Tuning a minibinder against a plant SUMO

The starting design is a 75-residue minibinder with no well-defined position on its target, the small ubiquitin-related modifier (SUMO) from Pentapetalae. All structures and binding effects here are computed, not measured.

Target sequence: MSGLTNQEEDKKPADQSAHINLKVKGQDGNEVFFRIKRSTQLKKLMNAYCDRQSVELNSIAFLFDGRRLRGEQTPDEVSLSFSLSICVK

Starting design: SEVSEEEEEARAEIFYFLFLRAGGKSVEAFERAYRRARPILRRNRLRPADGDIPIFDPSRSALRELRRIIREARQ

The predicted pose of the binder on its target:
Amino acid sequence: MSGLTNQEEDKKPADQSAHINLKVKGQDGNEVFFRIKRSTQLKKLMNAYCDRQSVELNSIAFLFDGRRLRGEQTPDEVSLSFSLSICVK
Amino acid sequence: SEVSEEEEEARAEIFYFLFLRAGGKSVEAFERAYRRARPILRRNRLRPADGDIPIFDPSRSALRELRRIIREARQ
Repeated sequence: MSGLTNQEEDKKPADQSAHINLKVKGQDGNEVFFRIKRSTQLKKLMNAYCDRQSVELNSIAFLFDGRRLRGEQTPDEVSLSFSLSICVK
Repeated sequence: SEVSEEEEEARAEIFYFLFLRAGGKSVEAFERAYRRARPILRRNRLRPADGDIPIFDPSRSALRELRRIIREARQ
């Protein structure tokens, strides 16, 4: 009997299908992990990363599969998955 | 007793992400690994309550230990 609990716990789910875990890997090999909604613009992640690393946003590029990401994009729009890494250059 | 449920859930999700990337597949292996990993995850300051986005930024030794735990539990 597969899990049949149909009760919603609280609110609209920020359920597992609505969020994605992303790894950001710097050139020094550091790995920082973020959990964001798939509808959230990547600029929020980019700003959080830059703030944590004490770098200017315009001094680095966030790359996925060799392509530069833009802050206006969302994980949904670029088909990011939980297994993919975002690299910082 | 003071641990936030939201924080614990975020820790579990991030560890599950690591578990899957390391080739983990079974629920039983995940449960074994997570039980061992929880103290490490707690020490490494997952901060969903302090920031807008939960961030996990482990030391290299913590990350190595987490990966070792997963490897052992997969057997």

Each trial makes replacements in the baseline, the best binder so far.

Problem 1. Binder R67, in helix 3, has no reliable contacts to go by. What does R67K do?

Solution. Predicted binding is essentially unchanged, and the baseline stays. Exchanging one positive side chain for another leaves the binder's position uncertain.

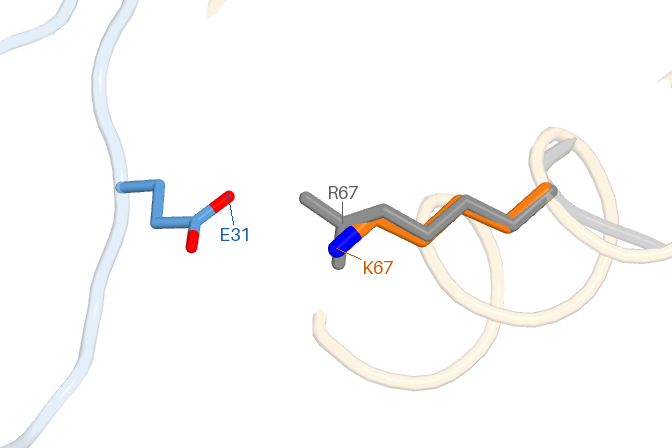
R67K near target E31, with the old side chain gray, the new one orange and target residues blue. Each close-up shows one of several predicted models, with close polar atoms joined by dashes; only those that persist from model to model count as bonds in the text.

Problem 2. Binder P54 is in strand 2 and D57 in the following loop, neither with known partners. How does P54Y/D57N fare?

Solution. The pair is predicted to improve binding and becomes the baseline. The binder now docks, Y54 hydrogen-bonding backbone to backbone with target R35 and N57 resting on target V32. Proline lacks a backbone NH, so its removal may allow strand pairing, though neither replacement is tested alone.

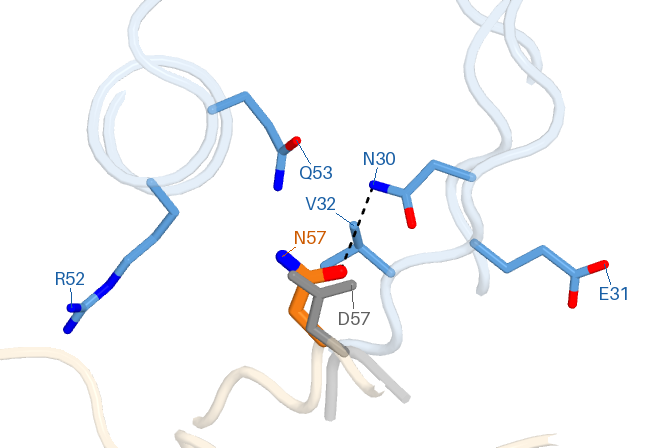
D57N beside target N30, E31, V32, R52 and Q53.

Problem 3. Binder E9, in helix 1, makes no lasting contact with the target. What follows from E9R?

Solution. The predicted loss is large, and the docking becomes uncertain. Direct contacts do not explain this, but the added positive charge may be unwelcome on a helix facing target R35.

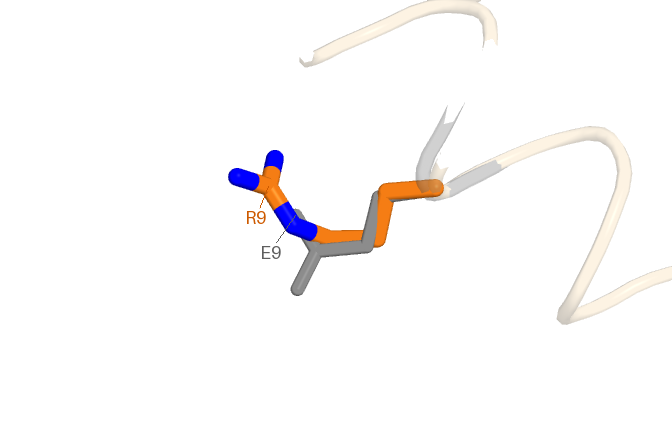
E9R, with no target residue close enough to draw.

Problem 4. Binder I14, in helix 1, lies against target R35, while R47, in strand 1, grazes target R52. What about I14N/R47D?

Solution. Computed binding goes down, and no reliable arrangement remains. Asparagine offers less nonpolar surface and favors helices less than isoleucine, but R47D could equally be responsible.

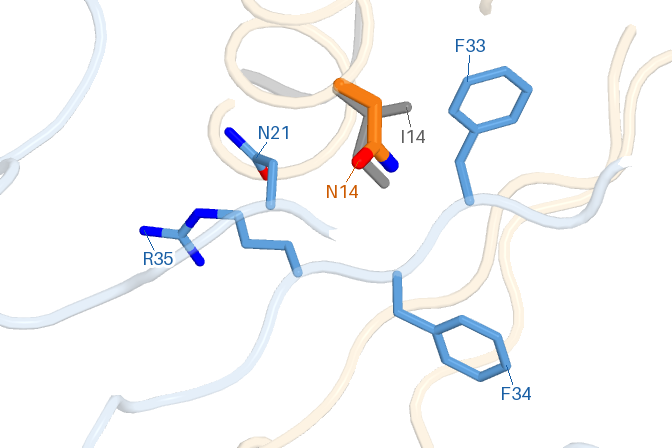
I14N near target N21, F33, F34 and R35.

Problem 5. Binder F17, in helix 1, packs against target N21, L22, F33 and F82. How does F17L compare?

Solution. Predicted affinity is lower. Leucine keeps target N21 and F82 but loses L22 and F33, and binder E13 and I14 no longer pack against target R35. The broad aromatic ring probably covers this patch better.

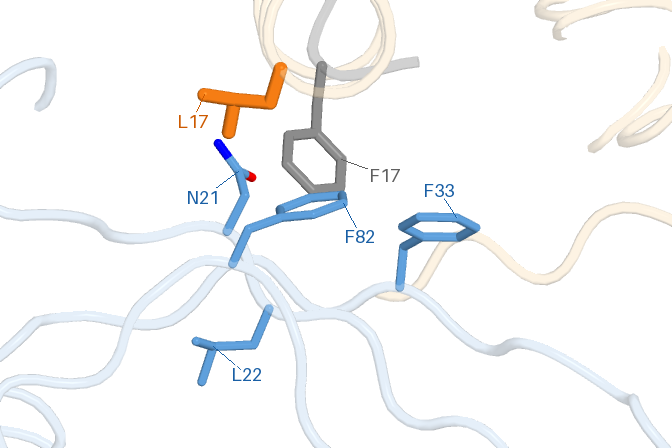
F17L among target N21, L22, F33 and F82.

Problem 6. Binder loop residue D52 forms a salt bridge with target K37, and R60, in helix 3, hydrogen-bonds to the backbone of target D28. What does D52Y/R60D do?

Solution. It is predicted to impair binding, leaving the placement unresolved. Tyrosine cannot form the salt bridge, and aspartate cannot donate arginine's hydrogen bond. Either loss could matter.

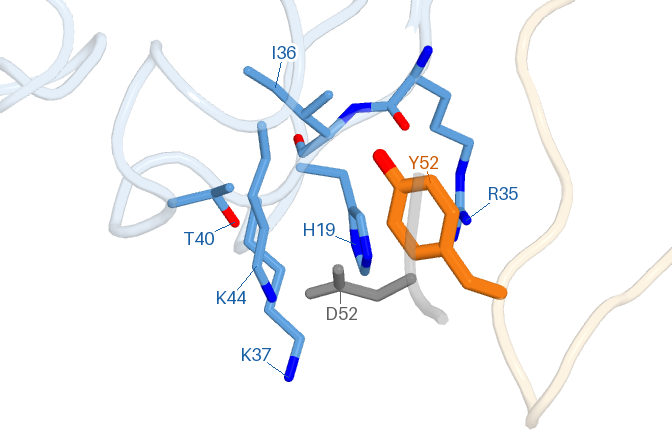
D52Y near target H19, K37, T40 and K44.

Problem 7. Binder E13, in helix 1, lies against target R35 and forms a salt bridge with it. What happens with E13D?

Solution. This is a predicted gain, and it is carried forward. D13 keeps both interactions and adds a hydrogen bond to target N21, while binder L63 meets target E31. The shorter side chain may position the same charge better.

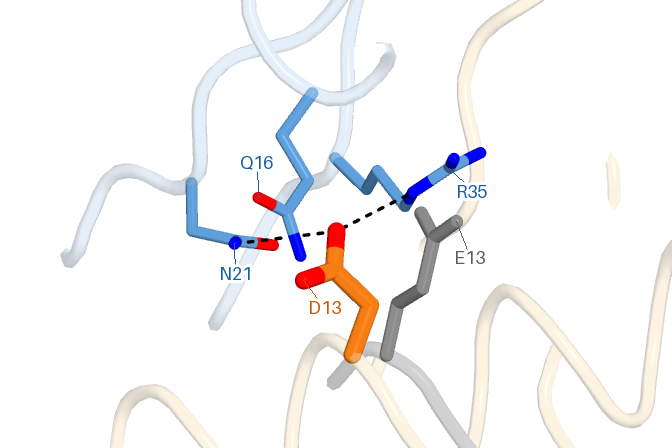
E13D with target Q16, N21 and R35.

Problem 8. Binder L18, in helix 1, rests on target F33, and A49, in strand 1, brushes target A48. How does L18F/A49M fare?

Solution. It scores far below the baseline in predicted binding. F18 still meets target F33, M49 finds no stable partner, and binder D52 and I53 even gain contacts. These changes do not explain the drop, though extra bulk might strain the binder.

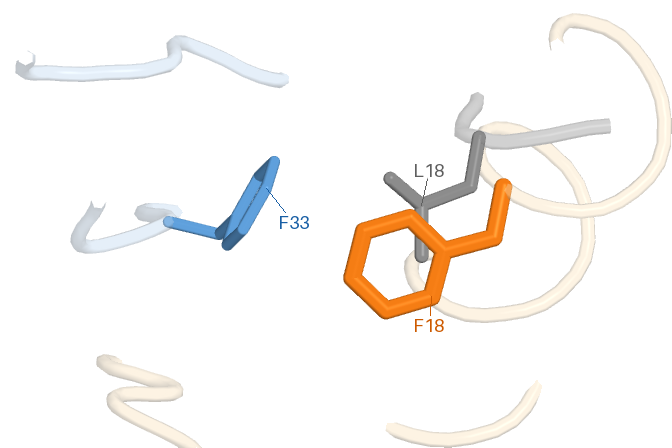
L18F beside target F33.

Problem 9. Binder A49 only skims target A48, and N57 sits against target V32. What comes of A49V/N57D?

Solution. Computed binding stays about level, so the baseline is retained. V49 remains peripheral, D57 adds a salt bridge to target R52, and binder D50 forms one with target K44. New charge pairs need not pay, perhaps because charged groups must shed water to form them.

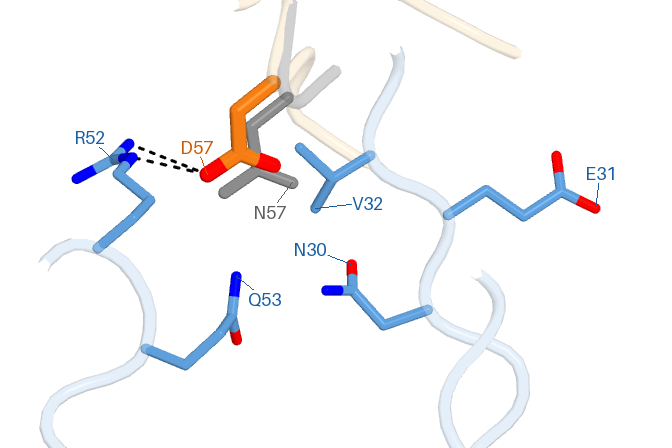
N57D near target N30, E31, V32, R52 and Q53.

Problem 10. Binder P58, in the loop after strand 2, leans on target F33. What does P58L do?

Solution. Computed binding goes down sharply, and the binder loses its defined position. Proline's rigid ring probably shapes this loop, something leucine's hydrophobicity cannot replace.

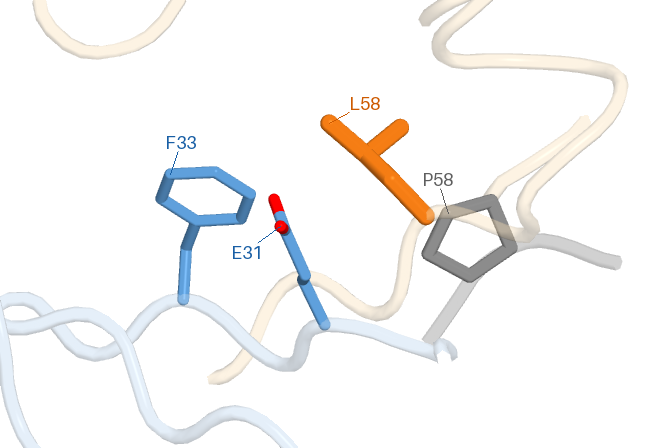
P58L near target E31 and F33.

Problem 11. Binder I53, in strand 2, packs against target F34, I36 and K44. How does I53W compare?

Solution. Predicted affinity is lower, although tryptophan keeps those partners and also reaches target L45 and A48. Touching more is not necessarily fitting better. This groove between the target's strand and helix may prefer a compact, branched hydrophobic residue.

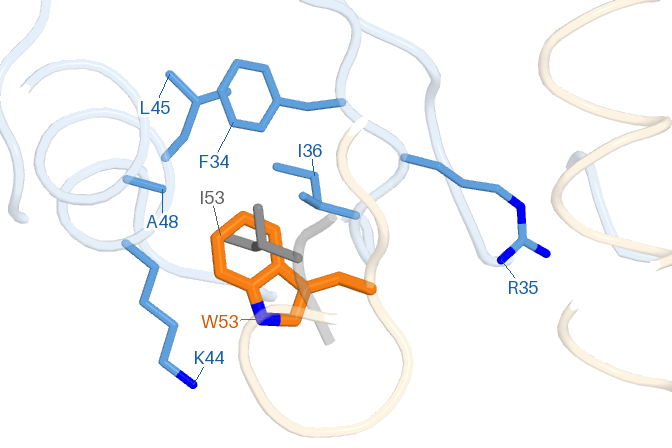
I53W among target F34, I36, K44, L45 and A48.

Problem 12. Binder F17 covers target N21, L22, F33 and F82, while I53 meets target F34, I36 and K44. What about F17M/I53E?

Solution. The result is a predicted loss. M17 gives up target L22. E53 leaves target F34, hydrogen-bonds to target T40 and the K37 backbone, and forms a salt bridge with target K44. Lost hydrophobic packing at either position could outweigh these polar gains.

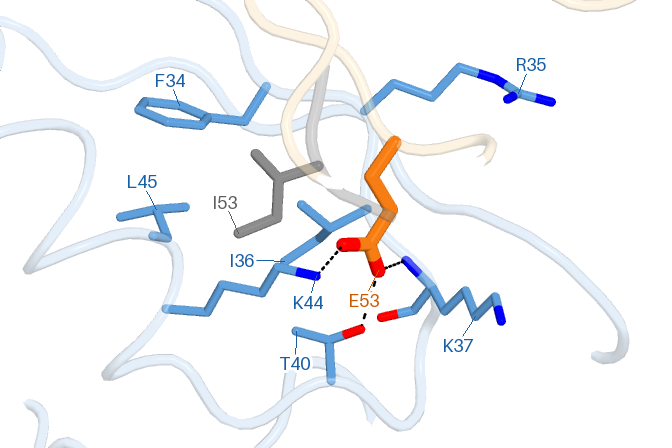
I53E near target F34, I36, K37, T40 and K44.

Problem 13. Binder F17 still spans target N21, L22, F33 and F82. What follows from F17V?

Solution. The replacement is predicted to impair binding. Valine reaches only target N21 and F82, and binder D13 loses its hydrogen bond to target N21. Like leucine, it seems a poor substitute for the flat ring.

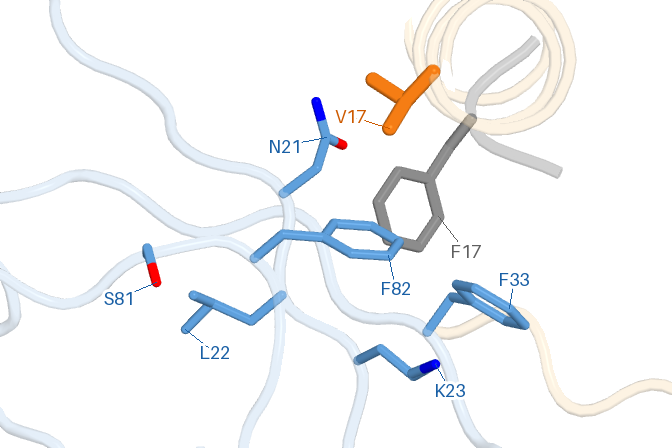
F17V near target N21, L22, F33 and F82.

Problem 14. Binder R21, in helix 1, touches target F82, hydrogen-bonds to target S83 and lies close to target K23. How does R21L fare?

Solution. Predicted affinity is higher, and this becomes the baseline. Leucine gives up those contacts and only grazes target F33. Relief from repulsion with the positive target K23 is the likely benefit.

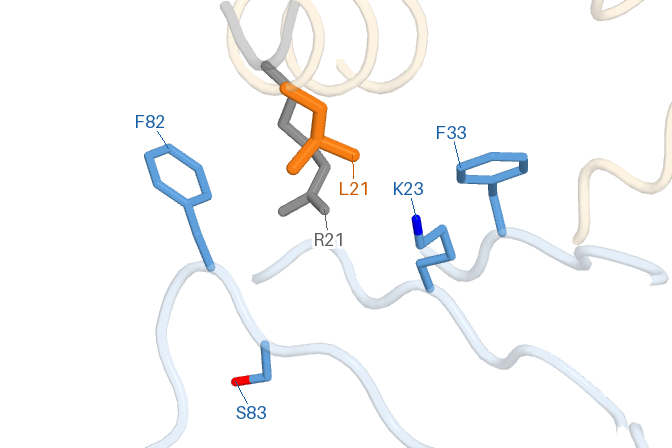
R21L near target K23, F33, F82 and S83.

Problem 15. Binder I55, in strand 2, rests against target F34 and R52. What does I55M do?

Solution. Computed binding goes up, and M55 is kept. It retains both partners and extends to target V32, suggesting that a longer, flexible chain fits this surface better. Elsewhere, binder E9 and D50 form salt bridges with target R35 and K44, respectively, and binder N57 hydrogen-bonds to target N30.

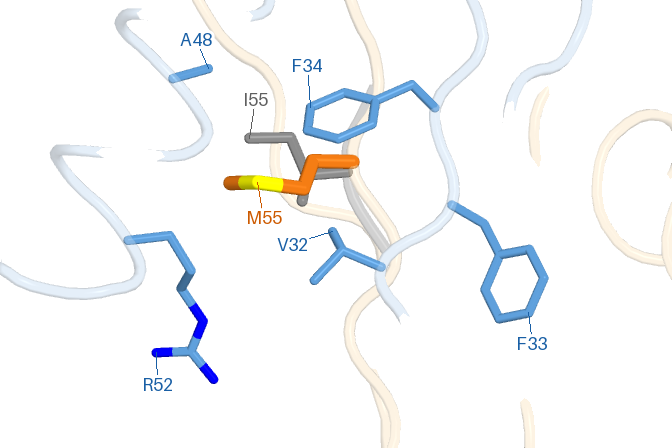
I55M among target V32, F33, F34, A48 and R52.

Problem 16. Binder F17 now contacts target N21, L22, K23, F33, F82 and S83, and I53 contacts target F34, I36, K44 and L45. How does F17L/I53E compare?

Solution. It scores below the baseline in predicted binding. L17 loses target K23 and S83, while E53 trades target F34 and L45 for polar contacts. Both sites probably pack less well, but their shares cannot be separated.

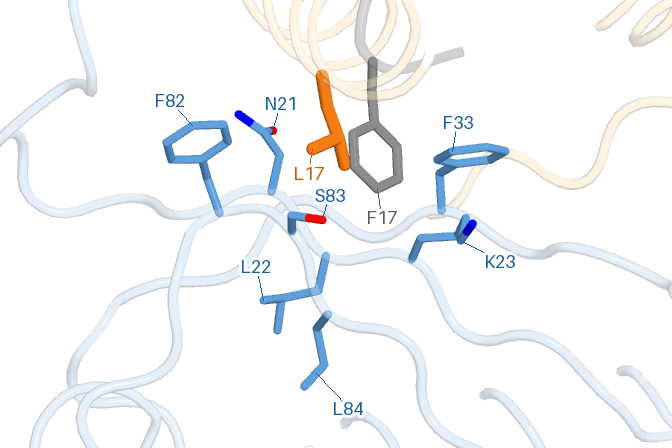
F17L near target N21, L22, K23, F33, F82 and S83.

Problem 17. Binder I53 occupies the groove lined by target F34, I36, K44 and L45. What happens with I53E alone?

Solution. Computed binding goes down. Glutamate again bonds with target K37, T40 and K44 but abandons F34 and L45, and binder E9 loses its salt bridge to target R35. Polar bonds at the rim apparently cannot repay the lost hydrophobic packing.

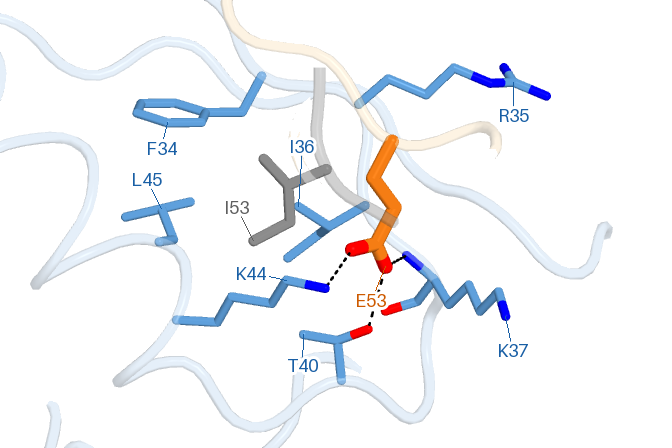
I53E near target F34, I36, K37, T40, K44 and L45.

The best design overall comes from trial 15 and carries E13D/R21L/P54Y/I55M/D57N. Its predicted binding is far better than that of the start, and its interface is modelled with confidence.

Final design: SEVSEEEEEARADIFYFLFLLAGGKSVEAFERAYRRARPILRRNRLRPADGDIYMFNPSRSALRELRRIIREARQ

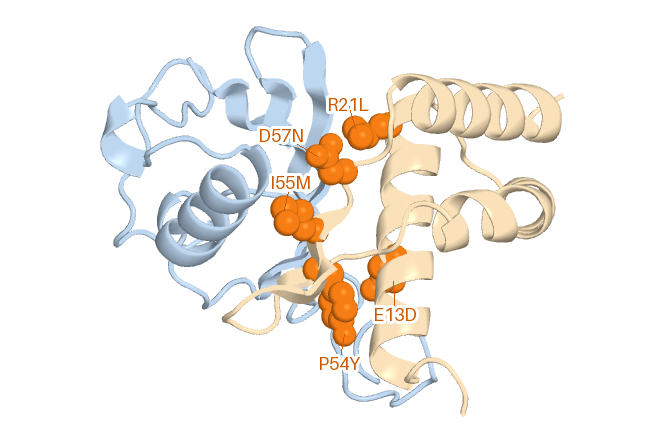
The final complex, with the target pale blue, the binder pale orange and side chains that differ from the start as orange spheres.

The predictions favor a binder that pairs a strand with the target's own, binder Y54 and F56 bonding through their backbones to target R35 and F33. Beside that pairing, they favor compact isoleucine at binder position 53, against target F34, I36 and L45, and flexible methionine at 55, across target V32, F34 and R52. Target F33 is surrounded by binder F17, L18, F56, P58 and L63, with the aromatic ring at 17 and the proline at 58 preferred over the alternatives tried.

Around this core, the predictions favor acidic residues at binder positions 9 and 13, facing target R35, and neutral leucine at 21, near target K23. Binder D50 and D52 complement target K44 and K37, though neither is tested alone. The choices to avoid are arginine at binder positions 9 or 21, smaller side chains at 17, tryptophan or glutamate at 53, leucine at 58 and, probably, proline at 54 in the pairing strand.